# Substitutions in a minibinder for nucleoid-associated protein IME97_10130

The target is the bacterial nucleoid-associated protein IME97_10130.

Target sequence: MDMNAIMRQAQEMQQKMSQVQEELAGKTVTASVGGGMVTATVNGKNELLSLQIEKEVIDPEDPAMLEDLVVSAVNEALRKAQAMAQSEMRKLTGGMNIPGLS

Starting binder sequence: SEEELERQVERAQASFAVLMEKLVELAEDGDAPIPGVVVVDEDDDDVTVSFPPDATKQEKMNVLMDLANKALTRIIRLARQVLEARAQ

Backbone model:
């Protein structure tokens, strides 16, 4: 076994994994519904960071419309975030060398 | 002994490979069940890691990434120890 090669490859993979984790925490996606009336922002770790709700959709006599738009916006943002996380993971695994086996 | 350290490196490499295989499976099919994953811990013991039935895809990915990172740290430490043993 070439232990220097194993150690170098493991260090390189560890750096790649750290970069993926940092990018996911720092990357955000947004989703807007209702022609922009509700916008949700989530990050690559599926944390909801913010909601922006336009005043025109806030109607105390019709709360169901707002509730529906919020659910739609959040669910769409979560789907985008999951796709982003899977894309970042595929970059990691597509470049993966198992230390000492390549 | 050097031979024992080399055996531990091989076991840590195998553990990392299993963890990366599961990460690939999760990335390709996020709904795939992940049965218990056998990994090697800091004491060179086999440990089974399981997920609760309600674990989200993100929670599974985070755990597997953490375990993979720990396996890499162990590979680096053990490889250094083999090199030190060879220098004696």
């Amino acid at each position: 076994m070439d232990m220097n090669a194993i150690m170098r490859q493991a260090q390189e993979m560890q750096q790649k994994m750290s970069q993926v984790q940092e990018e996911l925490a720092g990357k955000t996606v947004t989703a807007s519904v209702g022609g922009g009336m509700v916008t949700a922002t989530v990050n690559g770790k599926n944390e909801l960071l913010s909601l922006q709700i336009e005043k025109e959709v806030i109607d105390p006599e019709d709360p169901a419309m707002l509730e529906d738009l919020v659910v739609s916006a959040v669910n769409e943002a979560l789907r985008k975030a999951q796709a982003m996380a899977q894309s970042e993971m595929r970059k990691l695994t597509g470049g993966m060398n198992i230390p000492g086996l390549s | 002994s050097e031979e024992e350290l080399e055996r531990q490196v091989e076991r840590a490499q195998a553990s990392f490979a299993v963890l990366m295989e599961k990460l690939v499976e999760l990335a390709e099919d996020g709904d795939a069940p992940i049965p218990g994953v056998v990994v090697v811990d800091e004491d060179d013991d086999d440990v089974t890691v399981s997920f609760p039935p309600d674990a989200t895809k993100q929670e599974k990915m985070n755990v597997l990434m953490d375990l993979a990172n720990k396996a890499l740290t162990r590979i680096i430490r053990l490889a250094r120890q083999v090199l030190e043993a060879r220098a004696q």

All structures and binding outcomes here are computed predictions, not laboratory measurements.

Round 1. The starting binder is the reference until a variant outranks it. Its A79, on helix 2, rests against target M3. Does A79R leave binding better or worse?

Result: Far worse, by prediction. No reliable complex emerges, probably because a long, charged arginine cannot fit where a methyl group sat.

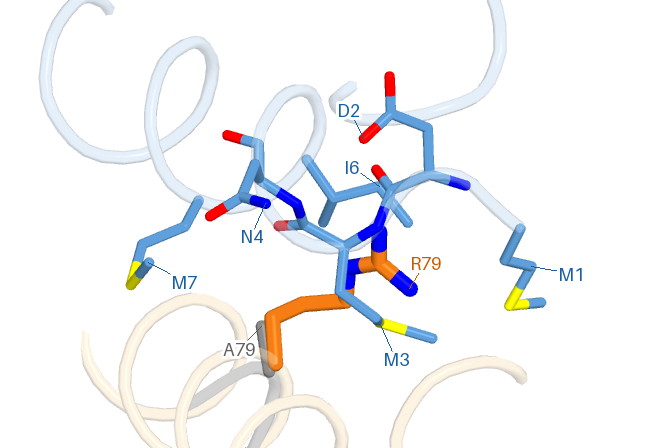
A79R overlaid on the reference pose, with the old side chain gray, the new one orange, and target residues including M3, I6 and M7 blue. In every panel, a dashed line is a polar contact in that particular model; some don't hold up in repeat predictions, and the text doesn't count them.

Round 2. On helix 2, L72 touches target A10, M13 and Q14, while L83 touches target M3 and N4. Does combining L72S and L83K help or hurt?

Result: Neither, in the prediction. Serine hydrogen-bonds to target Q14, while binder N69 loses a bond there. Lysine bonds to target N4 and reaches M7. The gains may offset lost hydrophobic packing.

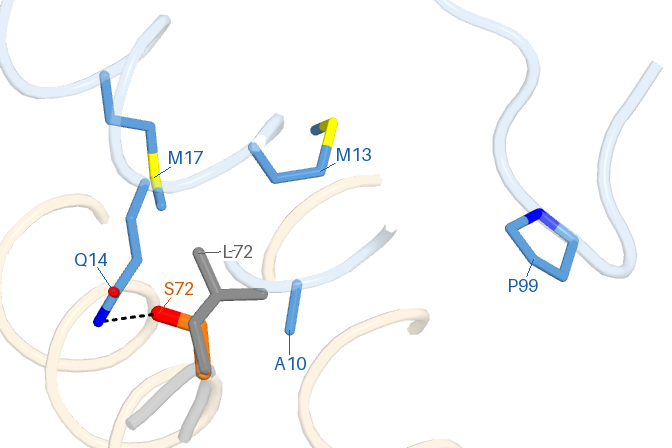
L72S beside target A10, M13 and Q14.

Round 3. E6, on helix 1, only grazes target M1 and M3. Does E6K leave binding unchanged?

Result: Yes, predicted binding is about the same. Lysine leans on target M3, and charge seems unimportant at this edge.

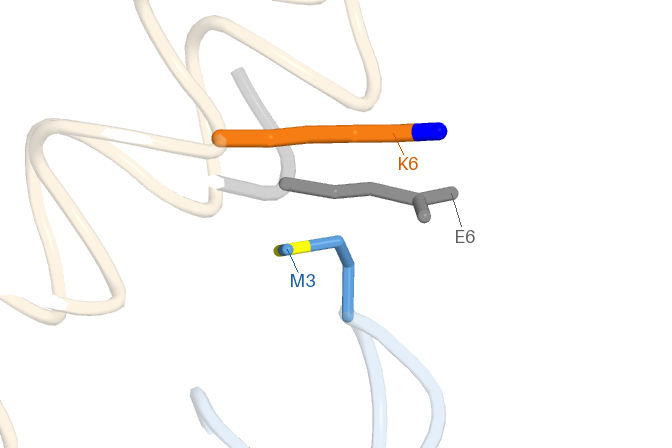
E6K beside target M3.

Round 4. N62, on helix 2, has no lasting target contact. How does N62D alter recognition of the target?

Result: Predicted recognition improves, and this variant becomes the reference. Aspartate forms a salt bridge with target K45. Pairing opposite charges likely outweighs the lost hydrogen bond between binder Q58 and the backbone of target G44.

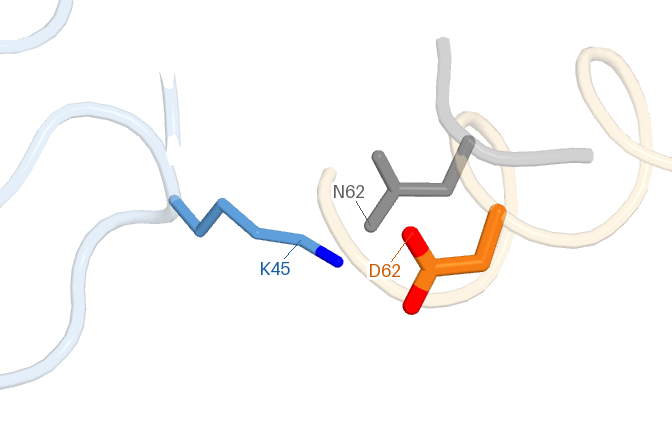
N62D beside target K45.

Round 5. Q13, on helix 1, lies against target I6 and P99. True or false: Q13M changes binding very little?

Result: True, as modelled. Methionine retains only the contact with target I6, and its greater hydrophobicity brings no apparent benefit.

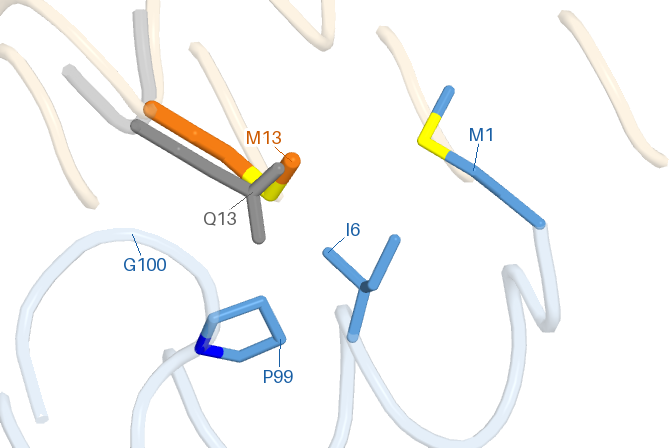
Q13M beside target I6 and P99.

Round 6. F16, on helix 1, nestles against target M13, I98 and P99. Is binding better or worse with F16R?

Result: Neither; predicted binding looks about equal. Arginine finds no stable partner, but binder M20 now touches target M13, which may partly compensate.

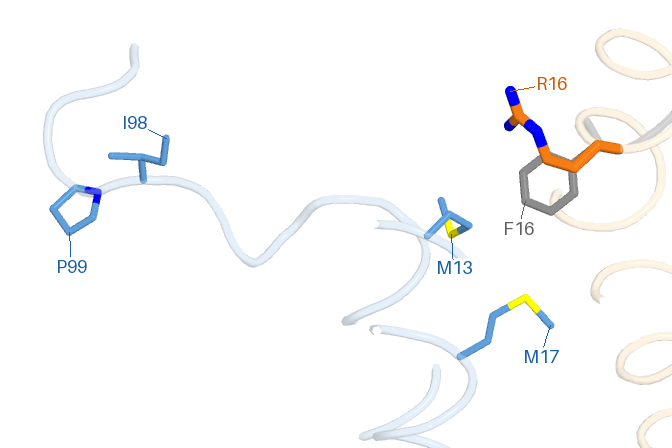
F16R beside target M13, I98 and P99.

Round 7. Binder A79 sits against target M3. Does A79F help or hurt?

Result: It hurts predicted binding greatly, leaving no dependable bound arrangement. Since hydrophobic phenylalanine fares as poorly as arginine, size is the likely problem.

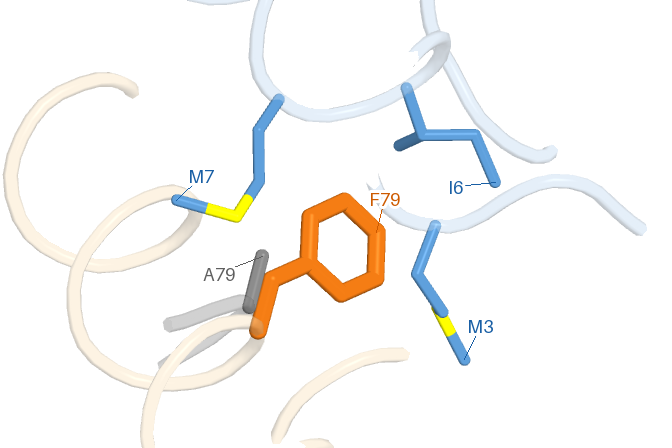
A79F beside target M3, I6 and M7.

Round 8. A27, on helix 1, touches target M89 and hydrogen-bonds through its backbone to target Q86. I76, on helix 2, meets target M7, A10 and Q11. Do A27H and I76W together leave binding unchanged?

Result: No, predicted binding goes down. Histidine adds packing against target Q86, but tryptophan loses target A10, and binder N69 loses a bond to target Q14. The large ring may displace helix 2, though neither substitution is tested alone.

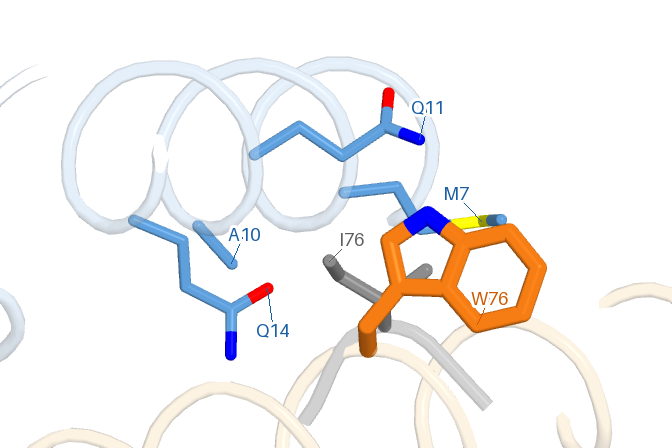
I76W beside target M7, A10 and Q11.

Round 9. A17, on helix 1, touches target L101, while D29, in a binder loop, has no regular partner. How do A17R and D29T alter recognition?

Result: Predicted recognition is essentially unchanged. Arginine still touches target L101 and threonine stays unengaged, suggesting tolerant positions.

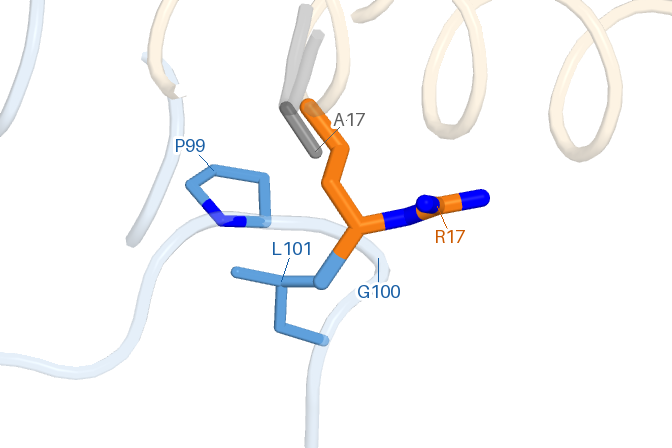
A17R beside target P99, G100 and L101.

Round 10. N69, on helix 2, hydrogen-bonds to target Q14 through both backbone and side chain. True or false: N69D changes binding very little?

Result: True, by prediction. Similarly shaped aspartate keeps these bonds, presumably because it too can accept a hydrogen bond from glutamine.

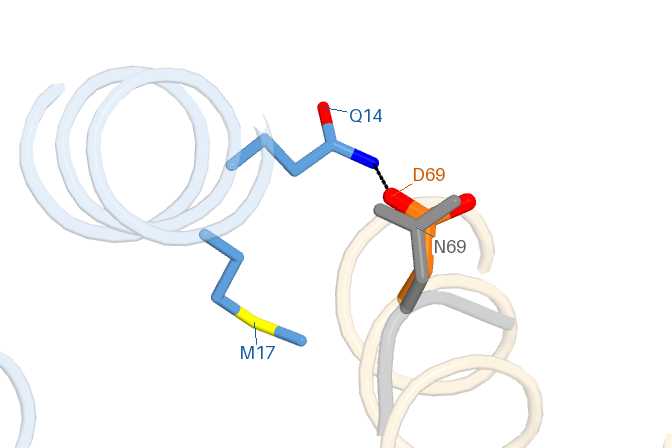
N69D beside target Q14 and M17.

Round 11. I75, on helix 2, lightly brushes target I6, A10 and P99. Does I75Y leave binding better or worse than the reference?

Result: Far worse, as computed. The binder cannot be placed with confidence. Even a lightly contacting position may lack room for a rigid ring and its hydroxyl.

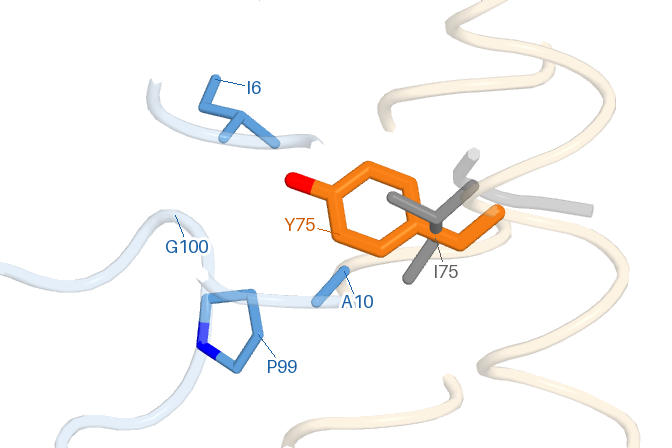
I75Y beside target I6, A10 and P99.

Round 12. V82, near the end of helix 2, contacts target M3. Does V82W help or hurt?

Result: Neither, as modelled. Tryptophan still meets target M3 while neighbouring contacts shuffle. The helix end probably leaves room for bulk.

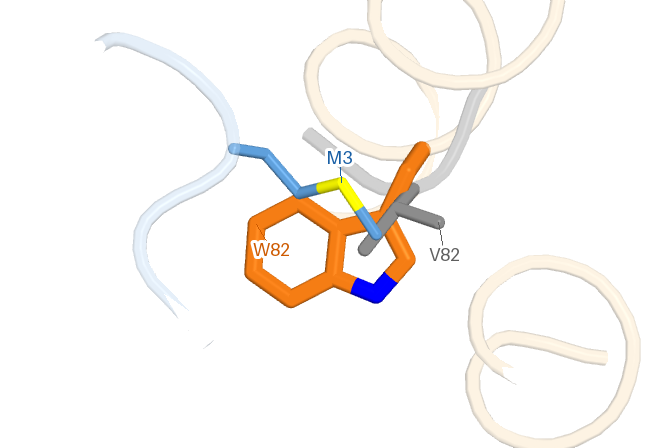
V82W beside target M3.

Round 13. Binder A27 touches target M89, and its backbone bonds to target Q86. Does A27N leave binding unchanged?

Result: No, predicted binding goes up, and A27N joins N62D in the reference. Asparagine keeps those contacts, settles against target Q86 and hydrogen-bonds to its backbone. That extra bond, which histidine did not make, may explain the gain.

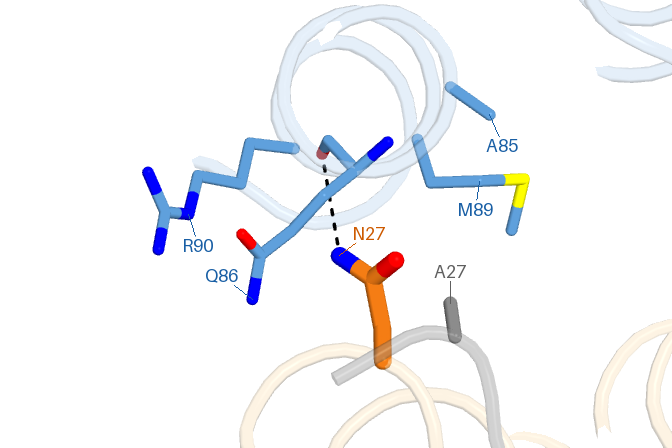
A27N beside target Q86, M89 and R90.

Round 14. V24, on helix 1, touches target T93, while K57, on helix 2, skims target Q82. How do V24A and K57F alter recognition?

Result: Predicted recognition improves, and both enter the reference. Alanine still meets target T93, and phenylalanine spreads across target Q82, A85 and Q86. Binder Q13 bonds to the backbone of target P99, though binder N27 loses its added bond. The ring's broader packing is a plausible cause, but the substitutions' effects cannot be separated.

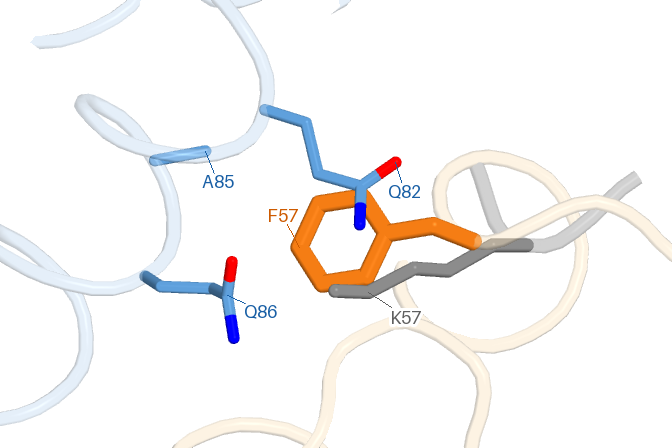
K57F beside target Q82, A85 and Q86.

Round 15. G30, in a binder loop, makes glancing contact with target Q82 and Q86. True or false: G30P changes binding very little?

Result: True, in the prediction. Proline rests against both glutamines. Binder N27 regains a hydrogen bond with target Q86 while binder L26 loses one, so the changes may cancel.

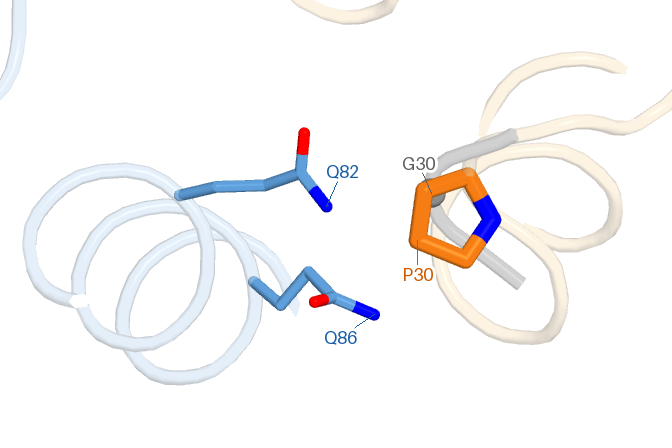
G30P beside target Q82 and Q86.

Round 16. Binder Q13 bonds to the backbone of target P99, and binder F57 covers target Q82, A85 and Q86. Do Q13L and F57P leave binding better or worse?

Result: Worse, by prediction. Leucine trades the bond for contact with target I6, and proline makes no lasting contact. The earlier tolerance of Q13M points toward the lost ring as the cause, without proving it.

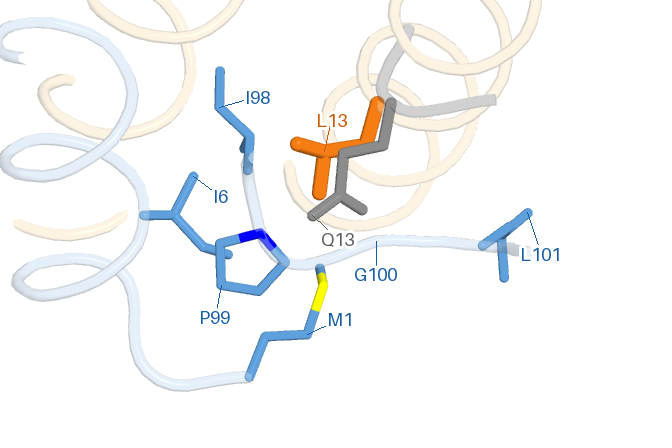
Q13L beside target I6, I98 and P99.

Round 17. M20, on helix 1, lies against target L92, T93 and M96. Does M20F help or hurt?

Result: Neither, as computed. Phenylalanine swaps target L92 for M13 and keeps the others, apparently an even hydrophobic exchange.

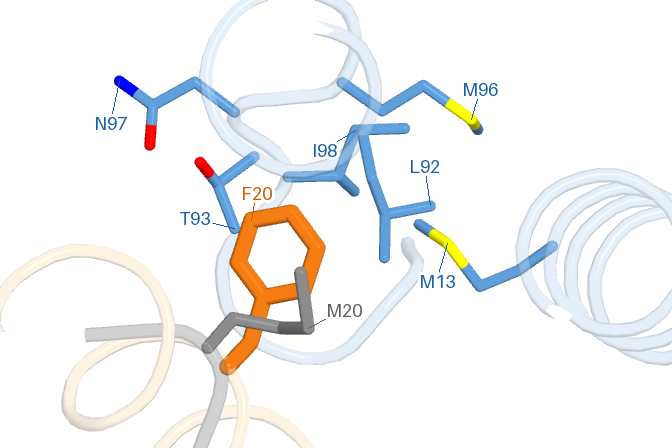
M20F beside target M13, L92, T93 and M96.

The best design overall carries V24A, A27N, K57F and N62D. Its interface is confidently modelled, and it is predicted to bind far better than the start.

Final binder sequence: SEEELERQVERAQASFAVLMEKLAELNEDGDAPIPGVVVVDEDDDDVTVSFPPDATFQEKMDVLMDLANKALTRIIRLARQVLEARAQ

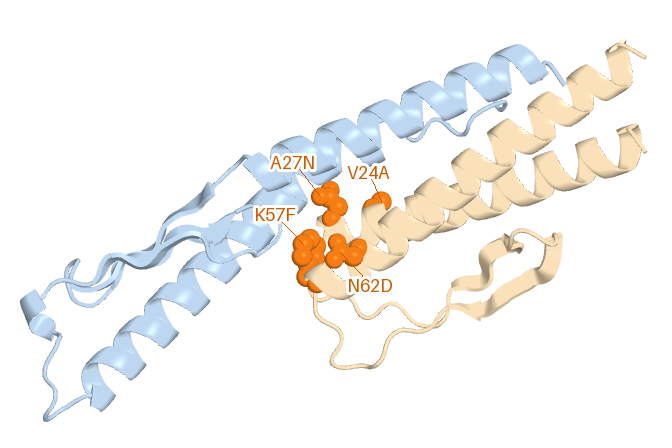
The final complex, with the target pale blue, the binder pale orange and side chains that differ from the start as orange spheres.

What does this target want from a binder? The predictions favor a largely hydrophobic face against its methionine-rich surface. Binder V9, A79, V82 and L83 gather around target M3, binder L72 and I76 cover target A10, and binder L23, M61 and M65 meet target M89. Binder N69 and T73 supply hydrogen bonds to target Q14.

On that base, they favor aspartate at binder position 62, opposite target K45, and asparagine at 27, beside target Q86. They also favor phenylalanine at 57, against the target helix bearing Q82 to Q86, in combination with alanine at 24.

The predictions argue most strongly against large side chains at binder position 79 and tyrosine at 75, and also against the pairs A27H with I76W and Q13L with F57P. Contact alone is a poor guide to tolerance: well-packed binder F16 can become arginine at little predicted cost, while lightly engaged I75 cannot become tyrosine.